# Antibody substitutions against the iron donor protein CyaY

The target is the iron donor protein CyaY from unclassified Acidobacteriota: MTEQQFRLEAGRALGEALRALVPLAERRGFDLDLQDGVLQLVFDSPAPAKFVASPHGPARQIWISALGRTYRLAWNAEASAFALEGEALPALLERLTLDFLDRHPG

The starting Fv, numbered sequentially along each chain, is: VH: QVQLVQSGAEVKKPGSSVKVSCKASGGTFRKYAYSWVRQAPGQGLEWMGGIFPKYGLINYAQKFQGRVTITADESTSTAYMELSSLRSEDTAVYYCARDKFLEEYLDFWGQGTLVTVSS VL: DIVMTQSPDSLAVSLGERATINCKSSQSLYYSLYQKNLLAWYQQKPGQPPKLLIYWASTRDSGVPDRFSGSGSGTDFTLTISSLQAEDVAVYYCQQSVKLTLTFGQGTKVEIK

Co-folded model of the target and the binder:
Amino acid sequence: MTEQQFRLEAGRALGEALRALVPLAERRGFDLDLQDGVLQLVFDSPAPAKFVASPHGPARQIWISALGRTYRLAWNAEASAFALEGEALPALLERLTLDFLDRHPG
Amino acid sequence: QVQLVQSGAEVKKPGSSVKVSCKASGGTFRKYAYSWVRQAPGQGLEWMGGIFPKYGLINYAQKFQGRVTITADESTSTAYMELSSLRSEDTAVYYCARDKFLEEYLDFWGQGTLVTVSS
Amino acid sequence: DIVMTQSPDSLAVSLGERATINCKSSQSLYYSLYQKNLLAWYQQKPGQPPKLLIYWASTRDSGVPDRFSGSGSGTDFTLTISSLQAEDVAVYYCQQSVKLTLTFGQGTKVEIK
């Protein structure tokens, strides 16, 4: 995909991921923000933490930084989604978020 | 009562820009998303883009990417749409419309702003 | 982008008779997180802004008369006016919001026969 196509699809994917996470954020009490193409999930509980999802133009990927790990999501044209091992961006972020939140009932 | 009041009609020359305002009242401004929808004479509705101030989410229709800028000023409860490089086919009524987040429909509409692009 | 196609483009119906408008989407409008079809219907009378009639495919907005009903799921949706009134002469639009990039159908003009 071209750089222009990547910027368009990455922006849409991050916006859609934000929308998908809003109910969870409201129910579990973490902050969501999408600034300058970078999606942030900011947690106070169970411990201070931040997940960051951002476009990586040279790789044509969305990179998630969460809990000391990096997840690199490539464009899957058949699914029209950024994914890692078949898990699309919204689902992966939701799983990482629930795994983190559920470690410390709180 | 919810109201969306738009700025007045404008006549513009080709190549110029127009900025239409939409002042919201009757609710918490940042709690909602605001869409811009245009309608050329005798034509259907065309979504241009939207903004959700609470989350910093801005989204544009591909057709207008690069020519449209949507912003919001929370201190005045006002959304803005700016369309640049105007052409005669941009002559239309421009509507703002409110979307309650999570419900995903346009429940209140402004009165519309006629923008005429002529030489 | 999701393409929304309405049929017919125009429709003439006698007063008191049933009007049926179809809307077809190029992709499913079912949004699993909300367990809803994110399809809305709007009415636009001459010289007026659009007015919301139906959201989530089948839910009437407040103040919308009972003669308006929405049905369907997935990619196929219908707006029905069970007994057409004179004030129902308008153009009707369907609109999807399953994607943040909203799209409208081309519109269906309803007239009295």

All structures and binding effects here are computed, not measured.

## CDR-H2 and CDR-L3

Variant VH Tyr55Lys + Leu57Val + Asn59Phe has sharply lower predicted affinity than the starting design, the first baseline. Tyr55 originally rests against target Leu18, Val22 and Leu32, while the other replaced residues only graze the target. The variant cannot be placed reliably, but a charged lysine plausibly suits that hydrophobic patch poorly.

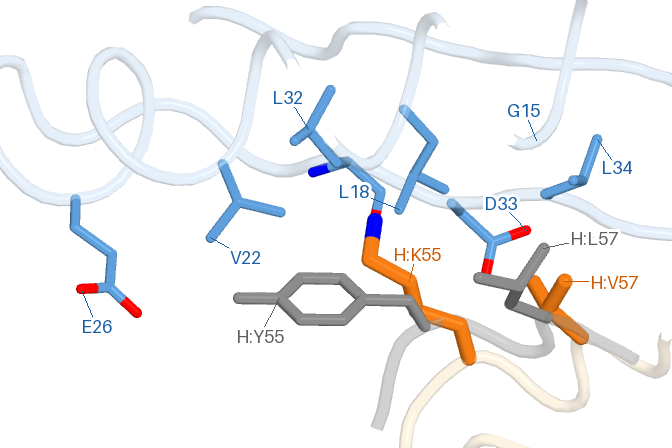
VH Tyr55Lys and Leu57Val are overlaid on the earlier pose near target Leu18, Val22 and Leu32, with old side chains gray, new ones orange and target residues blue. Dashes in these pictures mark polar contacts in a single prediction; the text counts only contacts that most of the models share.

Relative to the baseline, VH Phe52Met + VL Ser97Gln is predicted to favor complex formation. Neither residue at VH 52 holds a steady contact, and VL 97 keeps its backbone hydrogen bond to target Arg19. The benefit may be indirect, since VH Phe101 now leans on that arginine. This variant becomes the baseline.

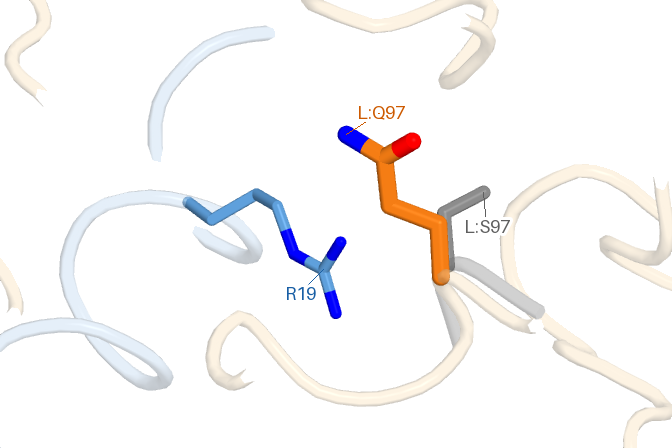
VL Ser97Gln is shown with target Arg19.

## CDR-H3 and CDR-L1

With VH Phe101Leu + Glu104Phe + VL Tyr31Phe, predicted affinity climbs. VH 104 trades a salt bridge to target Arg19 for packing against Arg19 and Pro23, VH Leu101 adds a backbone hydrogen bond to Arg19, and VL 31 moves from Arg19 to Ala20. As the pose shifts, VH Tyr55 loses its hydrogen bonds, but VH Asp99 takes over the salt bridge and VH Met52 also meets Arg19. Surrounding the arginine with nonpolar groups while still pairing its charge may explain the gain. All three substitutions carry forward.

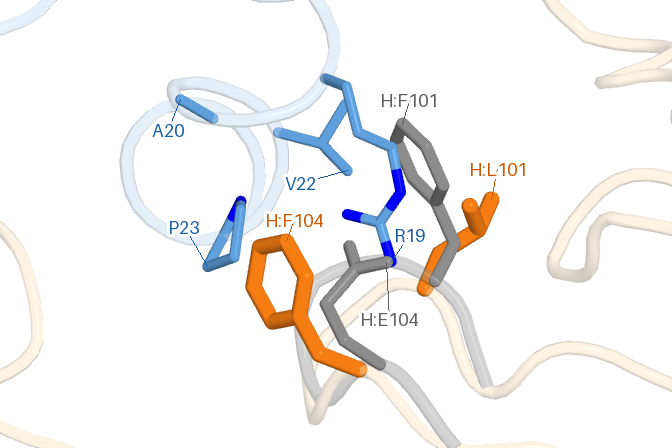
VH Phe101Leu and Glu104Phe appear near target Arg19 and Pro23, with the old binder overlaid on the new pose.

For VH Tyr55Pro + Leu102Val, predicted binding is far down. No dependable pose emerges. Proline removes the aromatic ring from the target's hydrophobic patch and constrains the loop, while valine may be too short to cover target Val22, Pro23 and Glu26 as Leu102 does.

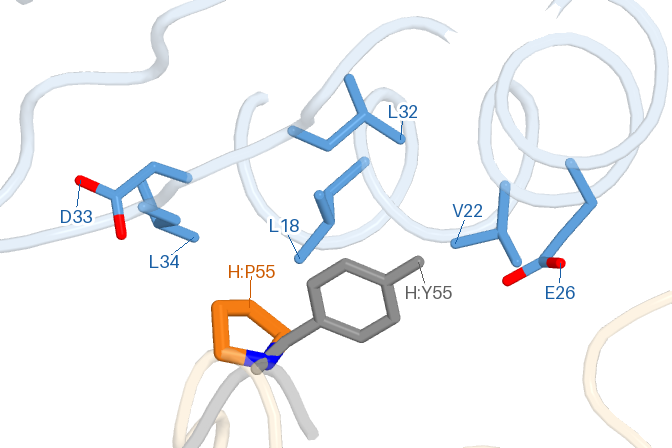
VH Tyr55Pro is shown with target Leu18, Val22 and Leu32.

Variant VH Leu101Phe + Leu102Met + VL Leu33Lys + Tyr34Ser has lower predicted affinity than the baseline. VL Leu33 nestles among target Ala20, Pro90, Ala91 and Glu94, a site lysine only skims, and serine gives up the hydrogen bonds and packing of VL Tyr34. VH Met102 no longer reaches target Glu26. The pose shifts, and Arg19 loses both its hydrogen bond with VH 101 and its salt bridge with VH Asp99.

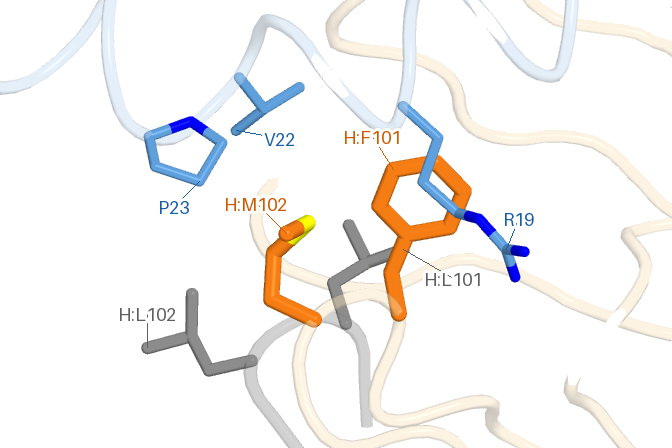
VH Leu101Phe and Leu102Met appear near target Arg19, Val22 and Pro23, with the old binder overlaid on the new pose.

VH Asp99Glu + VL Leu33Phe + Leu100Val is predicted to strongly disfavor complex formation. VL Leu100 normally lies along target Gly15, Glu16 and Arg19. Each substitution preserves charge or hydrophobicity, yet the complex cannot be modelled with confidence, suggesting that length and shape matter at one or more of these sites.

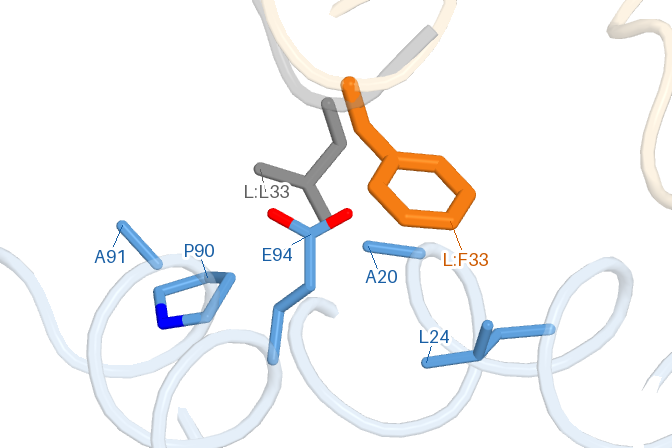
VL Leu33Phe is overlaid on the earlier pose near target Ala20, Pro90, Ala91 and Glu94.

Where VH Leu101Asp + Leu102Glu is made, predicted affinity falls steeply. Asp101 leaves target Arg19 and sits near Glu26, where like charges probably repel, and Glu102 retains only Pro23. The salt bridges from VH Lys54 to Glu26 and from VH Asp99 to Arg19 both disappear. New CDR-L3 backbone hydrogen bonds to Arg19 apparently cannot compensate.

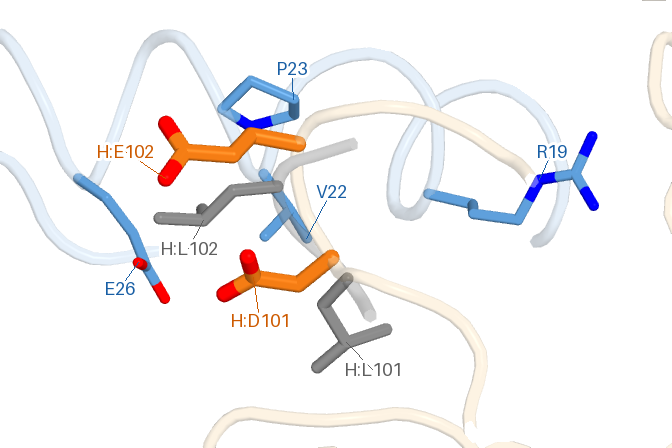
VH Leu101Asp and Leu102Glu are shown with target Arg19, Pro23 and Glu26.

For VH Lys100His + Leu102Ile + VL Tyr34Glu + Lys99Arg, predicted binding is up. VL Glu34 gives up the tyrosine's hydrogen bonds to the target backbone, but stays against Pro23 and forms a salt bridge with Arg27. VL 99 exchanges its salt bridge to target Glu16 for packing. VH Ile102 keeps Pro23 and Glu26 while releasing Val22, and VH 100 remains peripheral. The new charge pair is a plausible contributor, though no substitution is tested alone. All four enter the baseline.

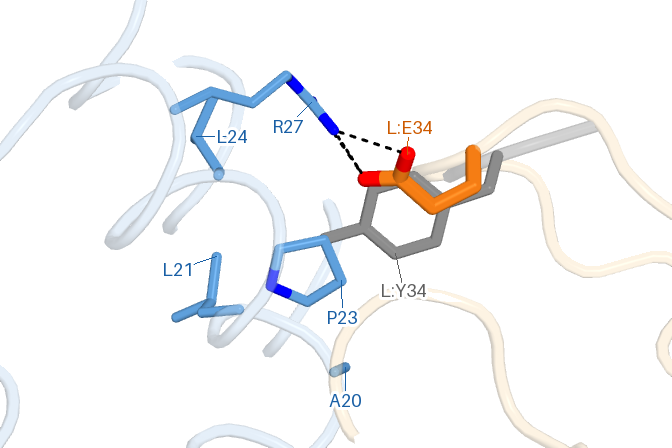
VL Tyr34Glu is shown with target Pro23 and Arg27.

Variant VH Phe104Leu + VL Phe31Met + Gln97Glu has much lower predicted affinity. Leu104 keeps target Pro23 but not Arg19, Met31 leaves Ala20, and Glu97 finds no lasting partner. VH Asp99 and Leu101 also let go of Arg19, so the aromatic rings may help hold the surrounding loops in place.

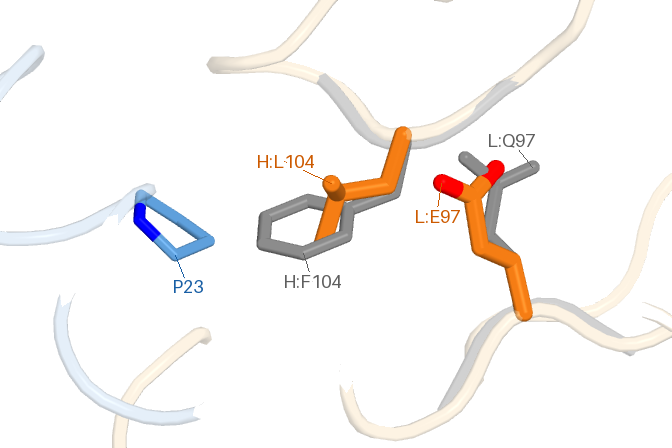
VH Phe104Leu and VL Gln97Glu appear with target Pro23, the old binder overlaid on the new pose.

## Around target Gly15 and Glu16

VH Leu57Thr + VL Leu33Phe + Leu100Phe is predicted to weigh heavily against complex formation. The binder settles differently: Thr57 moves from target Gly15 to Ala20, Phe33 leaves the Pro90 region for Gly11, Leu34 and Gly37, and Phe100 slides to Leu18, Arg19 and Val22. VH Lys54 loses its salt bridge. The larger rings may not fit where the leucines sit.

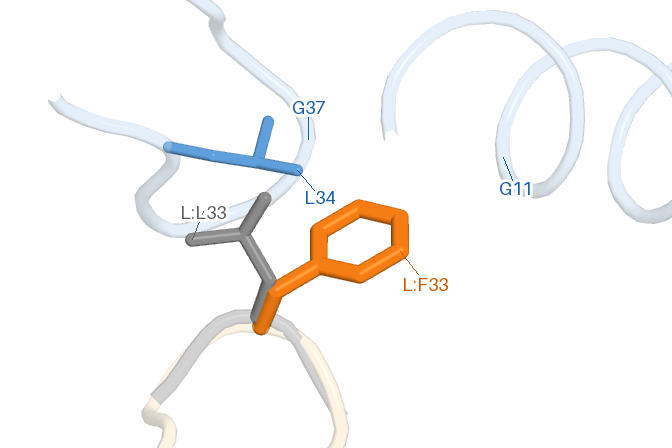
VL Leu33Phe appears near target Gly11, Leu34 and Gly37, with the old binder overlaid on the new pose.

With VH Leu57Asp + Asp99Asn, predicted affinity drops a long way. Asp57 shifts from target Gly15 to Leu18, an unpromising neighbor for a carboxylate. Neutral Asn99 cannot form the salt bridge to Arg19, and VH Leu101 loses that arginine too, although CDR-L3 gains backbone hydrogen bonds to it.

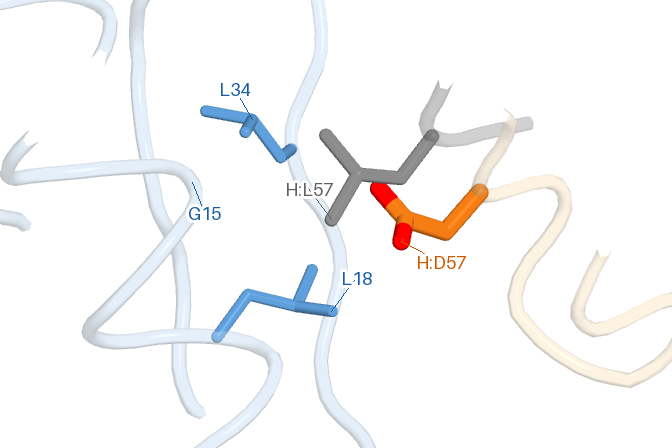
VH Leu57Asp is shown with target Gly15, Leu18 and Leu34.

For VH Phe104Met + VL Leu33Pro + Leu100Gln + Thr101Asn, predicted binding is sharply down. Met104 and Asn101 make no lasting contact, and Pro33 keeps only target Glu94. Gln100 hydrogen-bonds to the backbone of target Arg12 but loses Gly15 and the hydrogen bond to Glu16. The new polar contact seems a poor exchange for so much packing.

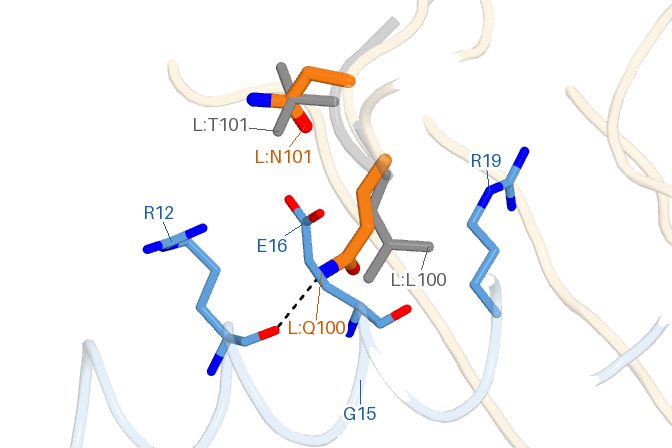
VL Leu100Gln and Thr101Asn are shown with target Arg12, Gly15, Glu16 and Arg19.

Variant VH Leu57His + Phe104Leu + VL Leu100Gln has far lower predicted affinity than the baseline. In a shifted pose, His57 meets target Leu18 instead of Gly15, and Leu104 only brushes Arg19 and Pro23. Gln100 again reaches the Arg12 backbone, this time leaving Arg19. VH Leu101 also loses its hydrogen bond to Arg19, so a looser grip on that residue is a likely cause.

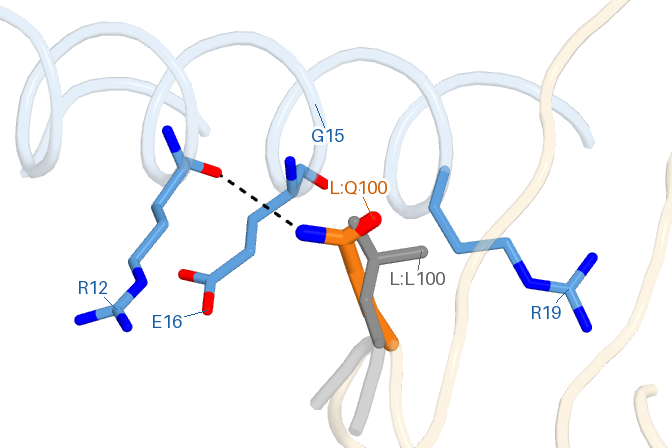
VL Leu100Gln is shown with target Arg12, Gly15, Glu16 and Arg19.

VH Tyr55Arg + Leu57Glu + Leu101Gln + VL Leu100Ser is predicted to make complex formation much less favorable. Polar or charged side chains replace those that cover target Gly15, Leu18, Arg19 and Val22. Lost hydrophobic contact is a reasonable guess, but the pose is too uncertain to confirm it.

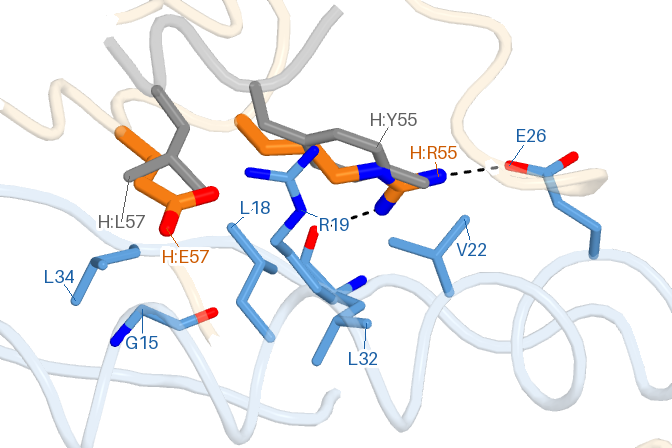
VH Tyr55Arg and Leu57Glu are shown near target Gly15, Leu18, Val22 and Leu32.

## The VH loops along the target helix

Where VH His100Ala + Leu101Lys + Phe104Gln is made, predicted affinity plunges. His100 contributes little direct contact, but Leu101 and Phe104 both flank target Arg19. A lysine there could repel the arginine, and glutamine lacks the ring's broad face. No trustworthy pose is available to check either idea.

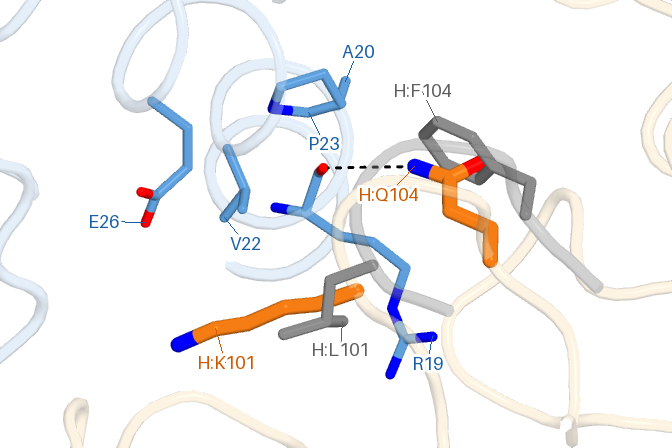
VH Leu101Lys and Phe104Gln are shown near target Arg19 and Pro23.

For VH Tyr55Phe + Leu57Gly + Leu101Ile + VL Leu100Ser, predicted binding is well down, by a large margin. Phe55 preserves the contacts with target Leu18, Val22 and Leu32 and adds a backbone hydrogen bond to Leu34, so the trouble probably lies elsewhere. Gly57 leaves Gly15, Ile101 touches Arg19 without the hydrogen bond, and Ser100 retains only packing against Glu16.

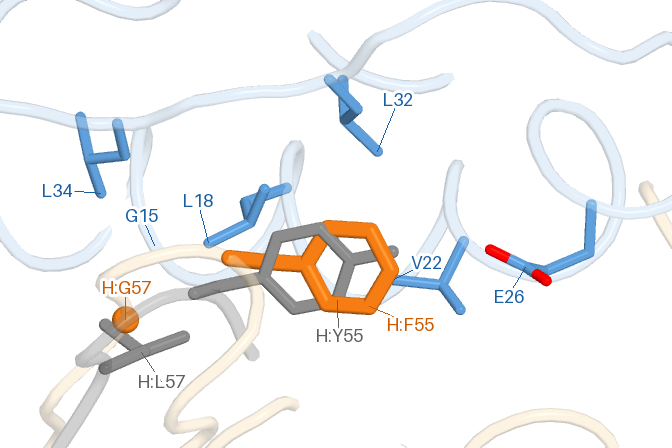
VH Tyr55Phe and Leu57Gly are shown with target Gly15, Leu18, Val22, Leu32 and Leu34.

Variant VH Met52Ala + Leu57Met has reduced predicted affinity. Alanine no longer reaches target Arg19, and Met57 contacts the arginine instead of Gly15. VL Arg99 also comes away from Glu16. One methionine apparently does not fully stand in for the other.

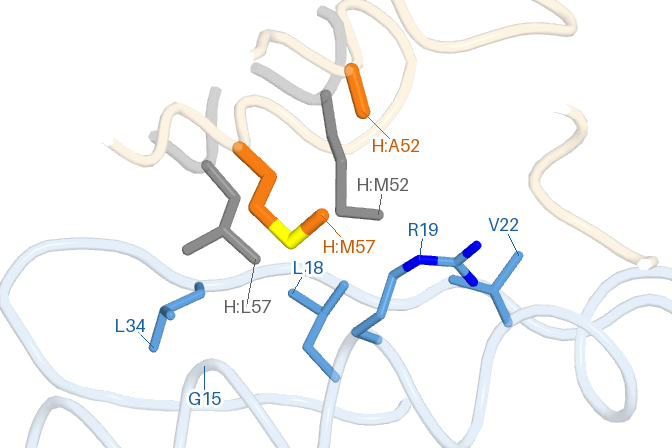
VH Met52Ala and Leu57Met are shown with target Gly15 and Arg19.

Relative to the baseline, VH Lys54Asp + Phe104Met is predicted to disfavor complex formation. Asp54 turns a salt bridge with target Glu26 into a close approach of like charges, while Met104 keeps Arg19 but loses Pro23. Either change could account for the decline.

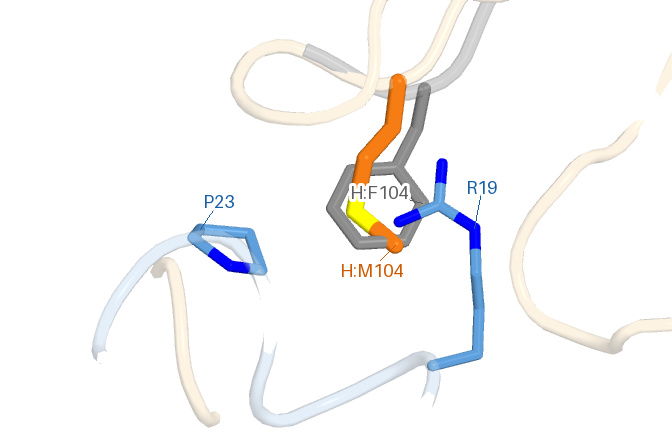
VH Phe104Met is shown with target Arg19 and Pro23.

## The whole interface

The best design carries VH Phe52Met + Lys100His + Phe101Leu + Leu102Ile + Glu104Phe and VL Tyr31Phe + Tyr34Glu + Ser97Gln + Lys99Arg. It is predicted to bind far better than the start, with a confidently modelled interface.

Its sequence is: VH: QVQLVQSGAEVKKPGSSVKVSCKASGGTFRKYAYSWVRQAPGQGLEWMGGIMPKYGLINYAQKFQGRVTITADESTSTAYMELSSLRSEDTAVYYCARDHLIEFYLDFWGQGTLVTVSS VL: DIVMTQSPDSLAVSLGERATINCKSSQSLYFSLEQKNLLAWYQQKPGQPPKLLIYWASTRDSGVPDRFSGSGSGTDFTLTISSLQAEDVAVYYCQQQVRLTLTFGQGTKVEIK

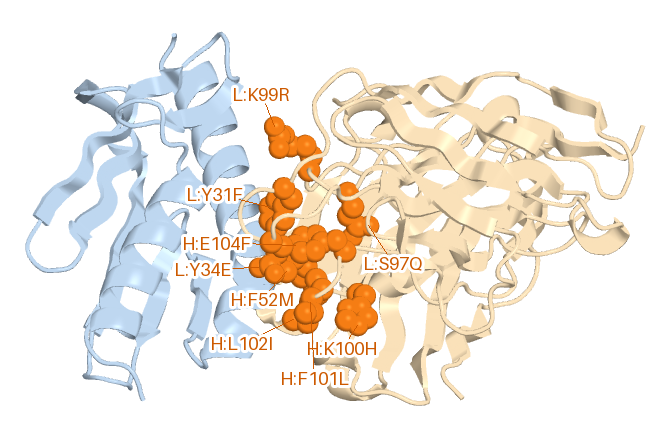
The final complex shows the target in pale blue and the binder in pale orange, with side chains that differ from the start as orange spheres.

Because substitutions are always tested in groups, preferences at single positions remain inferences. The predictions favor enclosing target Arg19 with nonpolar side chains, namely VH Met52, Leu101 and Phe104 and VL Leu100, while VH Asp99 pairs with its charge. Phe104 and VH Ile102 also cover target Pro23.

Around this center, they favor an aromatic VH 55 against target Leu18, Val22 and Leu32, leucines at VH 57 and VL 100 over Gly15, and VL Phe31 and Leu33 at Ala20, with Leu33 extending to Pro90, Ala91 and Glu94. The preferred charges are complementary: positive at VH 54 for target Glu26 and negative at VL 34 for Arg27.

The predictions argue against acidic residues near target Glu26, polar replacements for the contacting leucines, and loss of the ring at VH 55 or 104. Even other hydrophobic residues at VL 33 and 100 appear only in weaker-predicted variants, so this target seems to call for matching shape as well as matching chemistry.